The target is a putative 3-methyladenine DNA glycosylase.

Target sequence: MSTNKTLNTTANKAYTPLPVSFYERAADTVAVDLLGRLLVRETPQGAMAARIVEVEAYFGEGDPASHACRGMTPRNAIMFGRAGRAYVYLNYGVHYLLNVVTGEEGCAGAVLLRAVEPVSGIELMMHNRPVKKITDLTNGPGKLTKALKVDINNNGTDMAHRGGGLFITAGIPEAVSIHKSPRIGISAGTNMLLRFSIRGNPYVSR

Starting minibinder: MDEDDIFDIPDPEELRRFVREILARRVRENARRMGRRAAVQQAVDSFKQGGGQSPLRPTPAEERAVRREFRAALRQ

Modelled complex:
């Protein structure tokens, strides 16, 4: 399929990026409001979309689990920058993790996308990450980045605009029941309830 | 344990152990491409910088132990 299945002829607000002002809020507020919205990935091989079902919020000062806990470094400088930028990094040398920067410029904050429910472009996702059962395709932060072909080249992408091939839609999600829980895989701040998921959704990682 | 499931491990010590196993396996493959010393250093750096948004700051003793472990993996 050489033609991108974008909404350029019948497109409406469902594929309009969330504006910068949406991301210019506290990381936990943004994280909750991202649940149910579509993450859109556009590649030369095709477009993919998936509903966000699990997220984690990270702050700067006062959050011992954050890359920015002890202040700005060259690696984490993007967390202190303009909201709505993708913060992508290789974790443990194993998987890329996708975050979106939040808060006012100068204040560190980000939301990690942990799991998504595939909506469209699923054959391309399955090509990128073959699995037997579809619920295993994107039920984890390293899984969703493989499936959506998100890597280091997406670091710094402005997700408040479509030009970078990675954004979250401004569409209004259906009301969801939200489960709050501790963040996964951290060694400090383990009692903070900063992981948010859609209760009962089969794509939630755990 | 599938490498793709690593981020579902809630216990940080179990996660840390599994990461060390993955990196040790990969150091042999990476050494062919970039050389033994560079591959060991890259694996150590990956371990020190891991944990998603959570800072992973091993003690000097832990860092020395994982470096030794990664070097040992090259003898296989």
């Amino acid at each position: 399929m050489s033609t991108n299945k974008t909404l350029n002829t019948t497109a409406n607000k469902a594929y309009t990026p969330l504006p910068v002002s949406f991301y210019e809020r506290a990381a936990d507020t943004v994280a909750v409001d991202l649940l149910g919205r579509l993450l859109v990935r556009e590649t030369p091989q095709g477009a993919m979309a998936a509903r966000i079902v699990e997220v984690e919020a990270y702050f700067g000062e006062g959050d011992p689990a954050s890359h920015a806990c002890r202040g700005m470094t060259p690696r984490n400088a993007i967390m202190f920058g303009r909201a709505g930028r993708a913060y992508v990094y290789l974790n443990y040398g194993v998987h890329y993790l996708l975050n979106v920067v939040t808060g006012e410029e100068g204040c560190a904050g980000a939301v990690l996308l942990r799991a998504v429910e595939p909506v469209s472009g699923i054959e391309l996702m399955m090509h990128n990450r073959p699995v037997k059962k579809i619920t295993d395709l994107t039920n984890g932060p390293g899984k969703l980045t493989k499936a959506l072909k998100v890597d280091i080249n997406n670091n710094g992408t402005d997700m408040a605009h479509r030009g970078g091939g990675l954004f979250i839609t401004a569409g209004i999600p259906e009301a969801v029941s939200i489960h709050k829980s501790p963040r996964i895989g951290i060694s400090a701040g383990t009692n903070m309830l900063l992981r948010f998921s859609i209760r009962g959704n089969p794509y939630v990682s755990r | 344990m599938d490498e793709d499931d690593i981020f579902d491990i809630p216990d940080p010590e179990e996660l840390r152990r599994f990461v060390r196993e993955i990196l040790a396996r990969r150091v042999r493959e990476n050494a062919r491409r970039m050389g033994r010393r560079a591959a060991v250093q890259q694996a150590v750096d990956s371990f020190k910088q891991g944990g998603g948004q959570s800072p992973l700051r091993p003690t000097p003793a832990e860092e020395r132990a994982v470096r030794r472990e990664f070097r040992a993996a090259l003898r296989q």

All structures and binding effects described here are computed predictions, not measurements.

## Round 1: R26K, Q53D, S54I, R57Q

With R26K, Q53D, S54I and R57Q in the binder, predicted binding falls. In the starting design, R26 hydrogen-bonds to the backbone of target G93, Q53 to target N99 and S54 to the backbone of target S187, while R57 lies beside target R70. The variant cannot be placed reliably, so disruption of those bonds is only a plausible explanation. The starting design remains the running best.

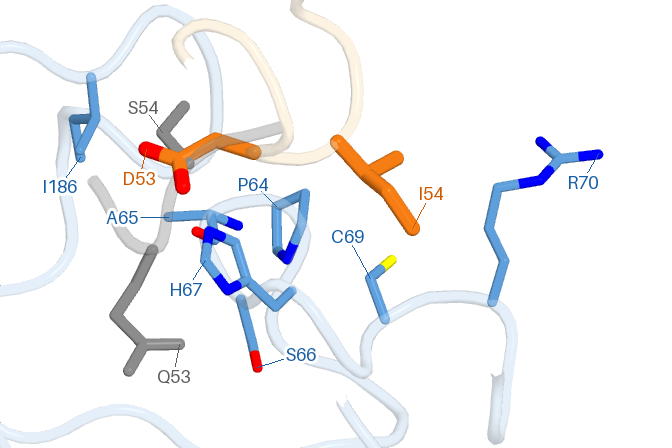
Q53D and S54I laid onto the earlier pose near target A65, H67 and I186, with old side chains gray, new ones orange and target residues blue. Only one of the repeated predictions is pictured each time, with dashes for its possible hydrogen bonds; the text follows the consensus of the predictions, so the two can differ.

## Round 2: G50T

The G50T mutant is predicted to bind less avidly than the running best. This loop glycine only grazes target N91 and Y92, and the threonine version has no dependable pose. A branched side chain may strain the loop in its present form, but the contacts do not settle it. Glycine stays.

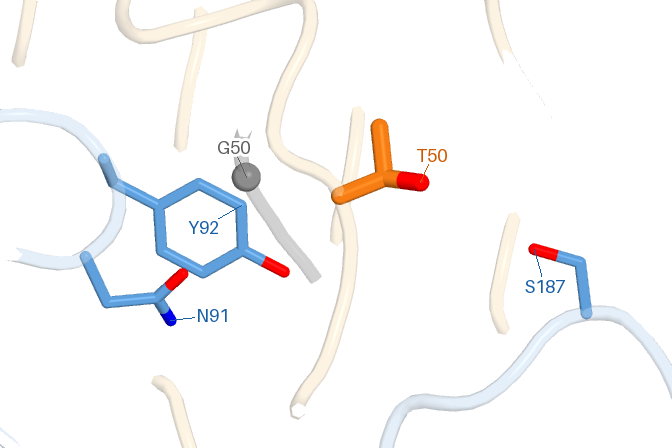
G50T with target N91, Y92 and S187.

## Round 3: I9Q, S46T, G52N, R57Y

The prediction for I9Q, S46T, G52N and R57Y together places them below the running best. The backbone of binder G52 hydrogen-bonds to target H67, Y89 and N91, and S46 rests on target Y92, so the set disturbs a closely fitted region. With no trustworthy pose for the variant, no single substitution can be blamed, and all are dropped.

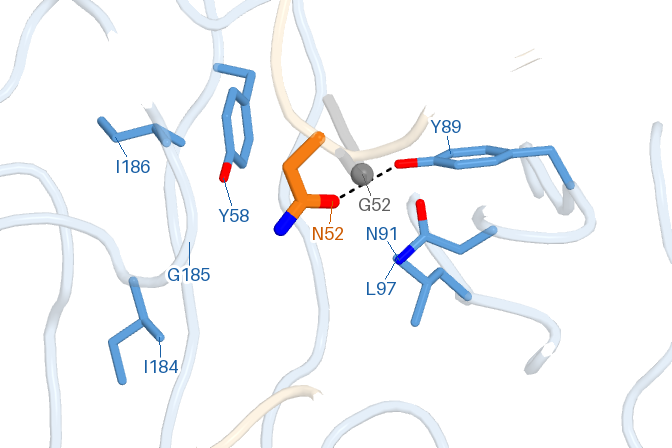
G52N among target Y58, Y89, N91 and I186.

## Round 4: P10T, S46H, Q49D, S54A

With P10T, S46H, Q49D and S54A in place, predicted binding rises. In the binder's loop, D49 turns a neutral hydrogen bond with target R75 into a salt bridge. On helix 3, the larger H46 covers target G93 as well as Y92. T10 reaches target R206, where proline only brushed I184 and G185. A54 gives up the hydrogen bond to target S187 but keeps its hold on A65 and I186.

The new charge pair is an attractive explanation, though its share is not isolated. All four substitutions enter the running best.

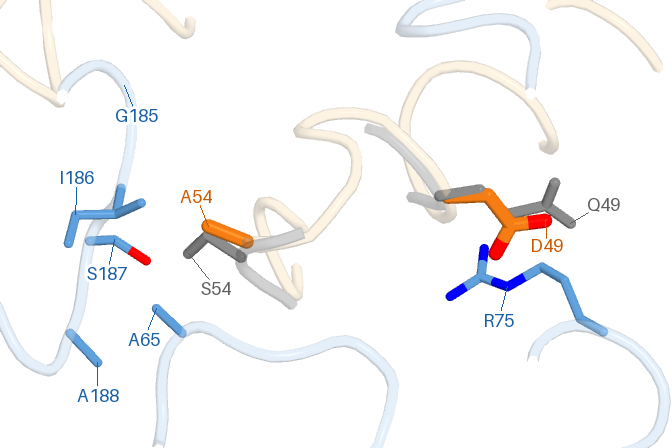
S54A and Q49D with target A65, R75, I186 and S187.

## Round 5: L23F

The L23F mutant is expected to bind less avidly than the running best. On helix 2, leucine just skims target Y92. Phenylalanine reaches target G93, but binder V19 and H46 both come off Y92, and D4 loses a hydrogen bond to target H95. The ring seems to gain its contact by unseating its neighbours, and it is not kept.

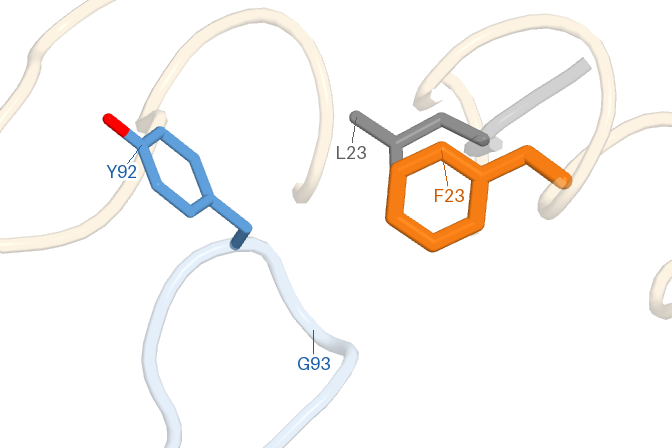
L23F beside target Y92 and G93.

## Round 6: F7D, G52I

Modelling places the pair F7D and G52I above the running best. On helix 1, F7 lies against target H95, L97, P141 and G142. Aspartate instead nestles along target G140 to K143, hydrogen-bonding to H95 and the backbone of G142 and K143. Backbone amides are good partners for a carboxylate, and nearby binder D8 also gains a salt bridge to target K143.

In the loop, G52 offered only backbone bonds. Isoleucine still bonds to target H67 and adds a side chain among Y58, M79, Y89 and N99, a largely aromatic and nonpolar pocket. Either change could account for the gain, and both are carried forward.

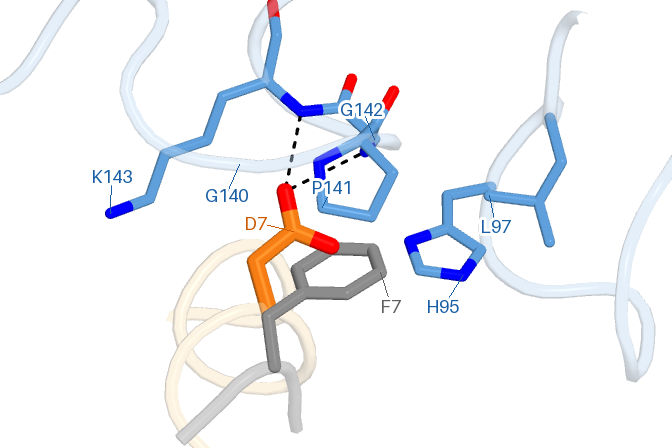
F7D with target H95, L97 and G140 to K143.

## Round 7: L15A, L23F, H46Y, D49N

With L15A, L23F, H46Y and D49N in place, modelled binding falls. Neutral N49 cannot make aspartate's salt bridge to target R75. Y46 leaves target Y92 for L90, while A15 and F23 settle against Y92. Binder I52 also loses contact with target Y58 and its backbone bond to H67. A looser loop may be the cost, but the causes are mixed. None of the set is retained.

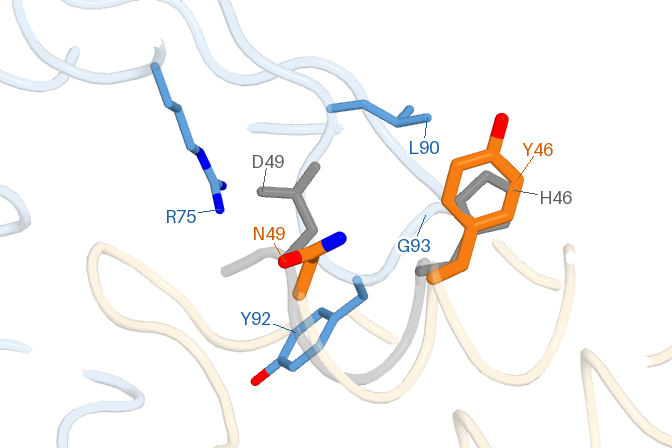
H46Y and D49N with target R75, L90, Y92 and G93.

## Round 8: R57D

The R57D mutant is predicted to bind about as well as the running best. Binder R57 puts a positive charge near target R70, and aspartate converts that apparent repulsion into a salt bridge. One might expect a gain, but water may screen this pair enough that its sign matters little. Arginine stays.

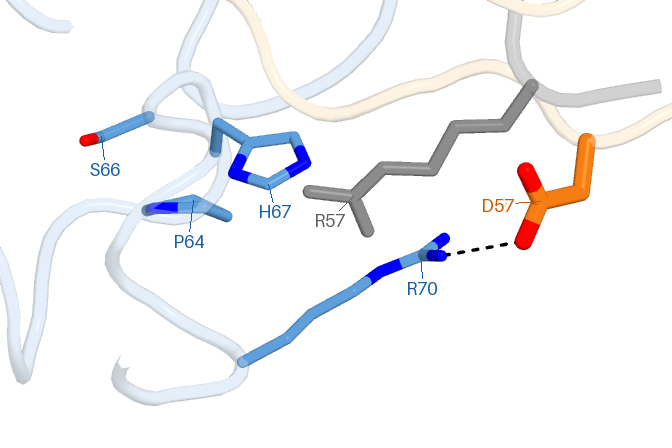
R57D near target P64, S66, H67 and R70.

## Round 9: D7N, I22A, Q53R, P55I

The calculation puts D7N, I22A, Q53R and P55I together far below the running best. N7 loses aspartate's bonds to target H95, G142 and K143, turning toward N91 and R114. A22 scarcely reaches target V94, on which isoleucine rested. R53 gives up glutamine's hydrogen bonds to target E56 and Y58 and brings a positive charge near R114. I55 adds contact with target I186 and S187, apparently too little to compensate. The set is discarded.

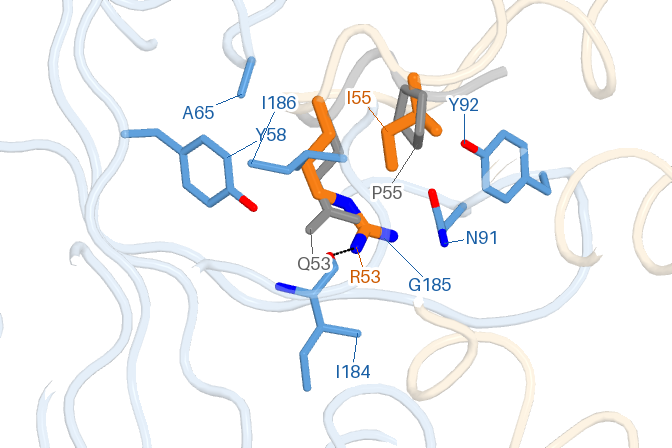
Q53R and P55I with target Y58, I184, G185 and I186.

## Round 10: D7F, D49N, I52P, R57A

With D7F, D49N, I52P and R57A in place, predicted binding drops. F7 still covers target P141 to K143 but cannot reproduce the carboxylate's hydrogen bonds. N49 loses the salt bridge to target R75, P52 keeps a backbone bond to target Y89 without filling the pocket, and A57 lets go of target R70. Several likely anchors weaken at once, so their costs cannot be separated. The running best is unchanged.

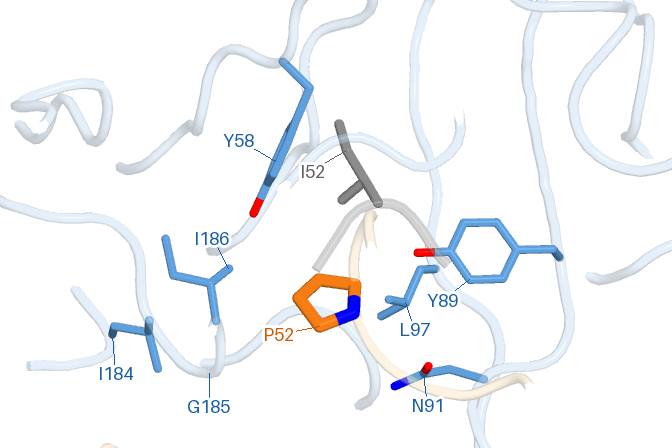
I52P, with the old binder laid onto the new pose, near target Y58, Y89 and N91.

## Round 11: G50T

On the present running best, the G50T mutant is predicted to bind more avidly. Glycine only brushes target Y89, N91 and Y92, whereas threonine sits against Y92, and binder L15 closes onto that tyrosine too. T50 is carried forward.

This same substitution lost in round 2. Since then the binder has acquired D49 and I52, among other changes, and these may hold the loop so that threonine fits. An outcome belongs to the sequence in which it was tested.

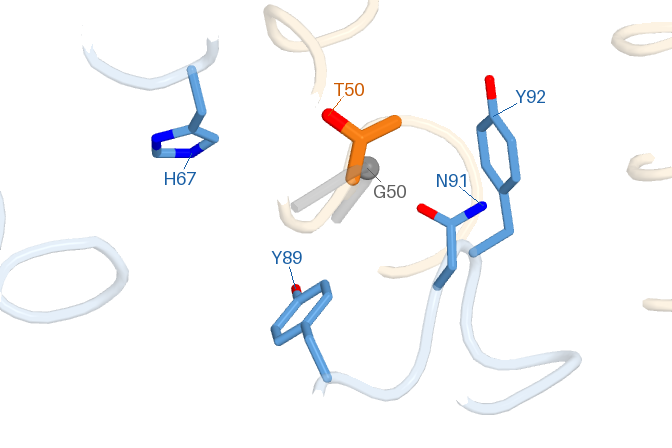
G50T with target H67, Y89, N91 and Y92.

## Round 12: D7P

The prediction for D7P places it far below the running best. Proline has no carboxylate to offer target H95 or the backbone of G142 and K143, and no reliable pose emerges. Since phenylalanine here still allowed a defined complex, proline probably does additional harm by distorting helix 1. D7 stays.

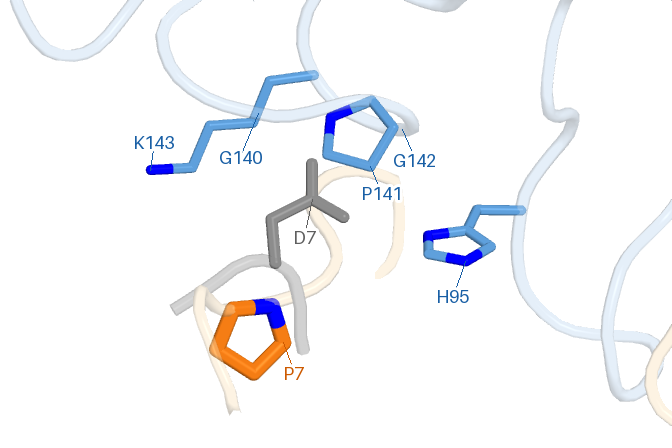
D7P laid onto the earlier pose beside target H95 and G140 to K143.

## Round 13: D7E, D8N, I22M, D49E

With D7E, D8N, I22M and D49E in place, computed binding falls sharply. The set lengthens the acids fitted against target G142 and R75, removes the charge that pairs binder D8 with target K143, and reshapes the contact with target V94. Each change looks conservative, which suggests that exact reach may matter as well as chemical class. The pose is too uncertain to say more, and all four are rejected.

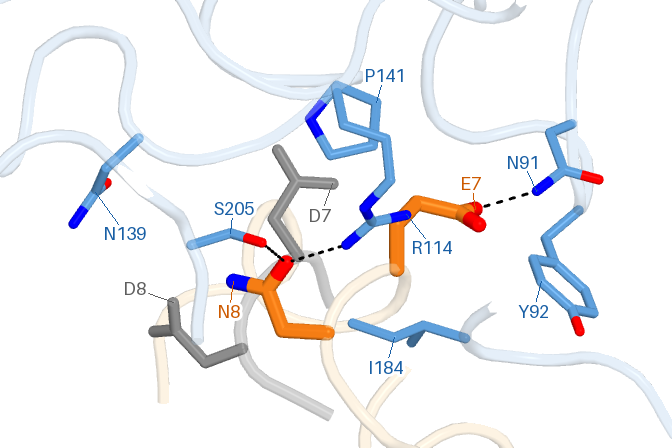
D7E and D8N with target N91, R114, P141 and S205.

## Round 14: T10D

The T10D mutant is expected to bind much as the running best does. In the loop after helix 1, threonine touches target I184 and R206. Aspartate leaves I184 and forms a salt bridge with R206, which also gains bonds to the backbone of binder D7 and I9. Lost packing and the cost of desolvating the charges may cancel the benefit. T10 is retained.

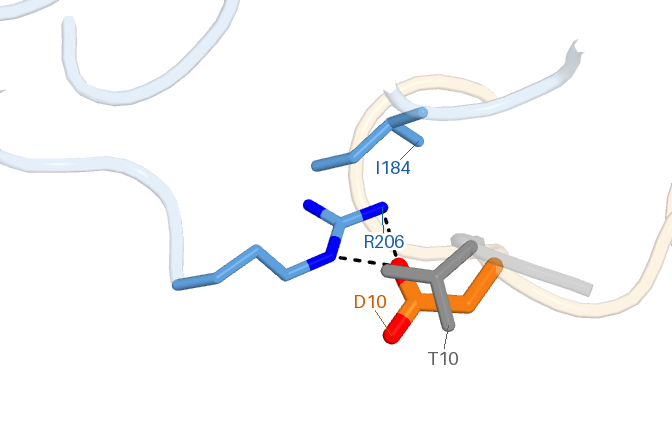
T10D with target I184 and R206.

## Round 15: D4Q, T10F, H46I, G51I

Modelling puts the combination of D4Q, T10F, H46I and G51I far below the running best. Q4 loses the salt bridges to target R129 and K146. I51 moves against target H67 and Y89, giving up glycine's backbone bonds to Y87 and N91, while binder D49 and Q53 lose bonds to target Y92 and Y58, respectively. F10 adds target S205, and I46 loses target G93. The missing charge and the rearranged loop are both plausible causes. Nothing is kept.

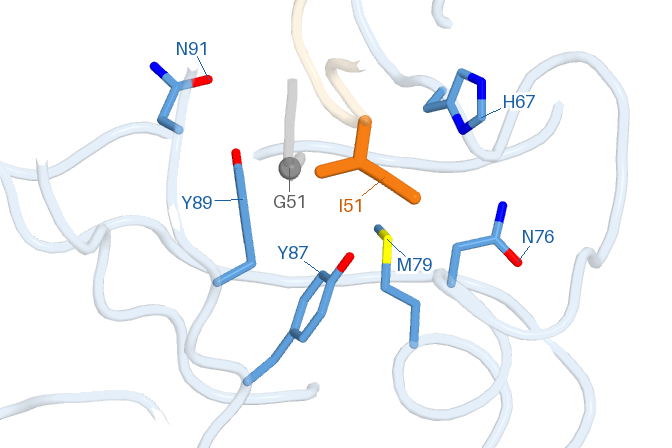
G51I among target H67, Y87, Y89 and N91.

## Round 16: F18R

With F18R in place, predicted binding falls. Neither residue at this helix 2 position makes lasting contact with the target, so the interface offers no explanation. Phenylalanine may support the binder's own fold, and it stays.

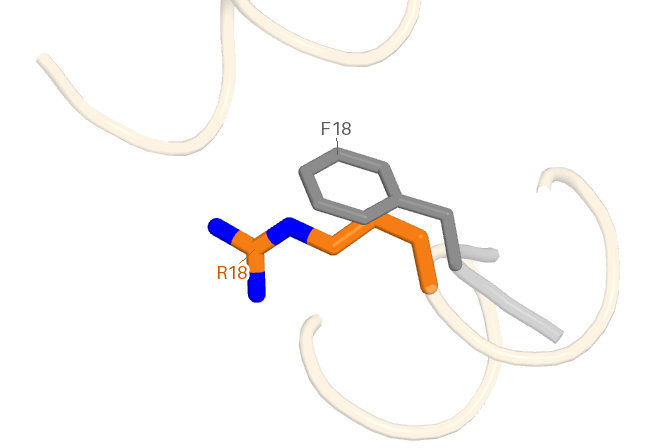
F18R, with no target residue close enough to draw.

## Round 17: P58L

The P58L mutant is predicted to bind more avidly than the running best. Neither proline nor leucine engages the target steadily from this loop position. Elsewhere, binder R16 gains a hydrogen bond to target S187, I52 meets target Y87 and R57 leans on target R70, while L15 leaves target Y92. The effect appears indirect, perhaps because removing proline frees the backbone to settle. L58 is carried forward.

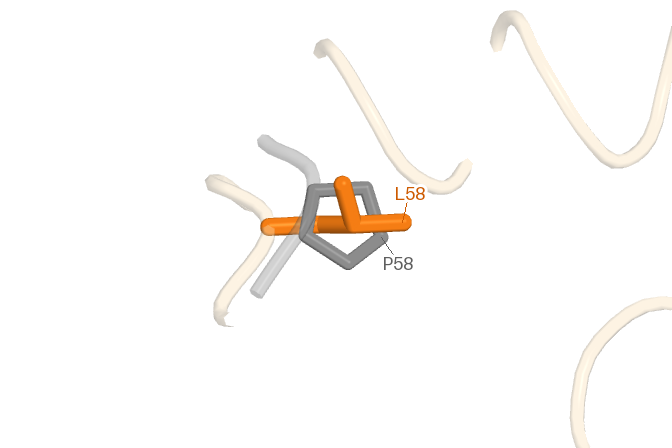
P58L, with no target residue near enough to show.

## Round 18: L23M

The calculation places L23M about level with the running best. Leucine skims target Y92, and methionine only skims Y92 and V94. A new backbone bond between binder T10 and target G185 brings no clear advantage. A flexible chain seems easier to accommodate here than the rigid ring of round 5, but leucine stays.

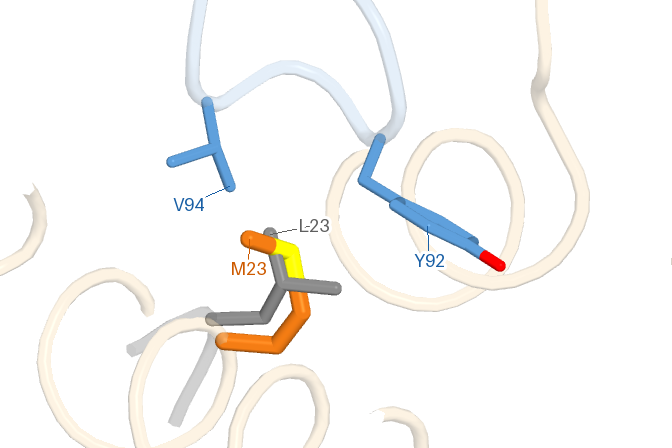
L23M near target Y92 and V94.

## The final design and what the target wants

The overall best is the design from round 17, carrying F7D, P10T, S46H, Q49D, G50T, G52I, S54A and P58L. It is predicted to bind far better than the start, with a confidently modelled interface.

Final sequence: MDEDDIDDITDPEELRRFVREILARRVRENARRMGRRAAVQQAVDHFKDTGIQAPLRLTPAEERAVRREFRAALRQ

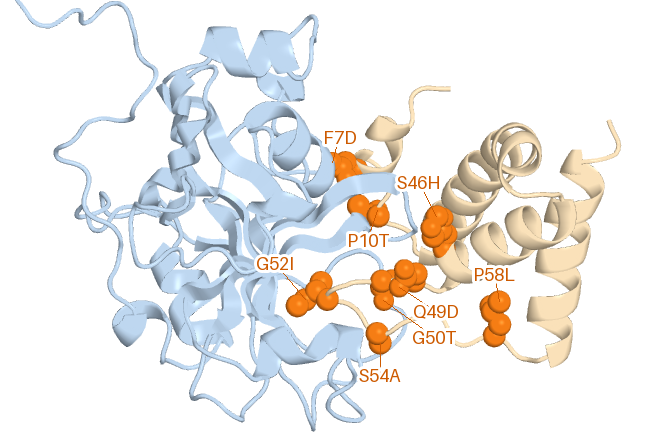
The whole final complex, with the target pale blue, the binder pale orange and side chains that differ from the start as orange spheres.

The predictions favor an acidic helix 1 on the binder: D4 facing target R129 and K146, D8 facing target K143, and a short carboxylate at position 7 against the backbone of target G142 and K143. Proline at 7 is very costly on its own, while the evidence against other replacements comes from combined substitutions.

In the binder's main contact loop, they favor aspartate at 49 for target R75, glycine at 51, and a branched hydrophobic side chain at 52 for the pocket of target Y58, M79 and Y87. Binder Q53 and a small residue at 54 continue the grip along target Y58 and A65. These preferences also rest on grouped changes. Threonine at 50, against target Y92, helps as a single substitution, but only in the later background.

Around target Y92 to V94, the favored surface comes from binder I6, V19, I22 and H46, with R26 bonding to the target backbone and no phenylalanine at 23. Away from the interface, the binder does better with phenylalanine than arginine at 18, and with leucine than proline at 58. Extra salt bridges to target R70 or R206 bring no clear predicted gain.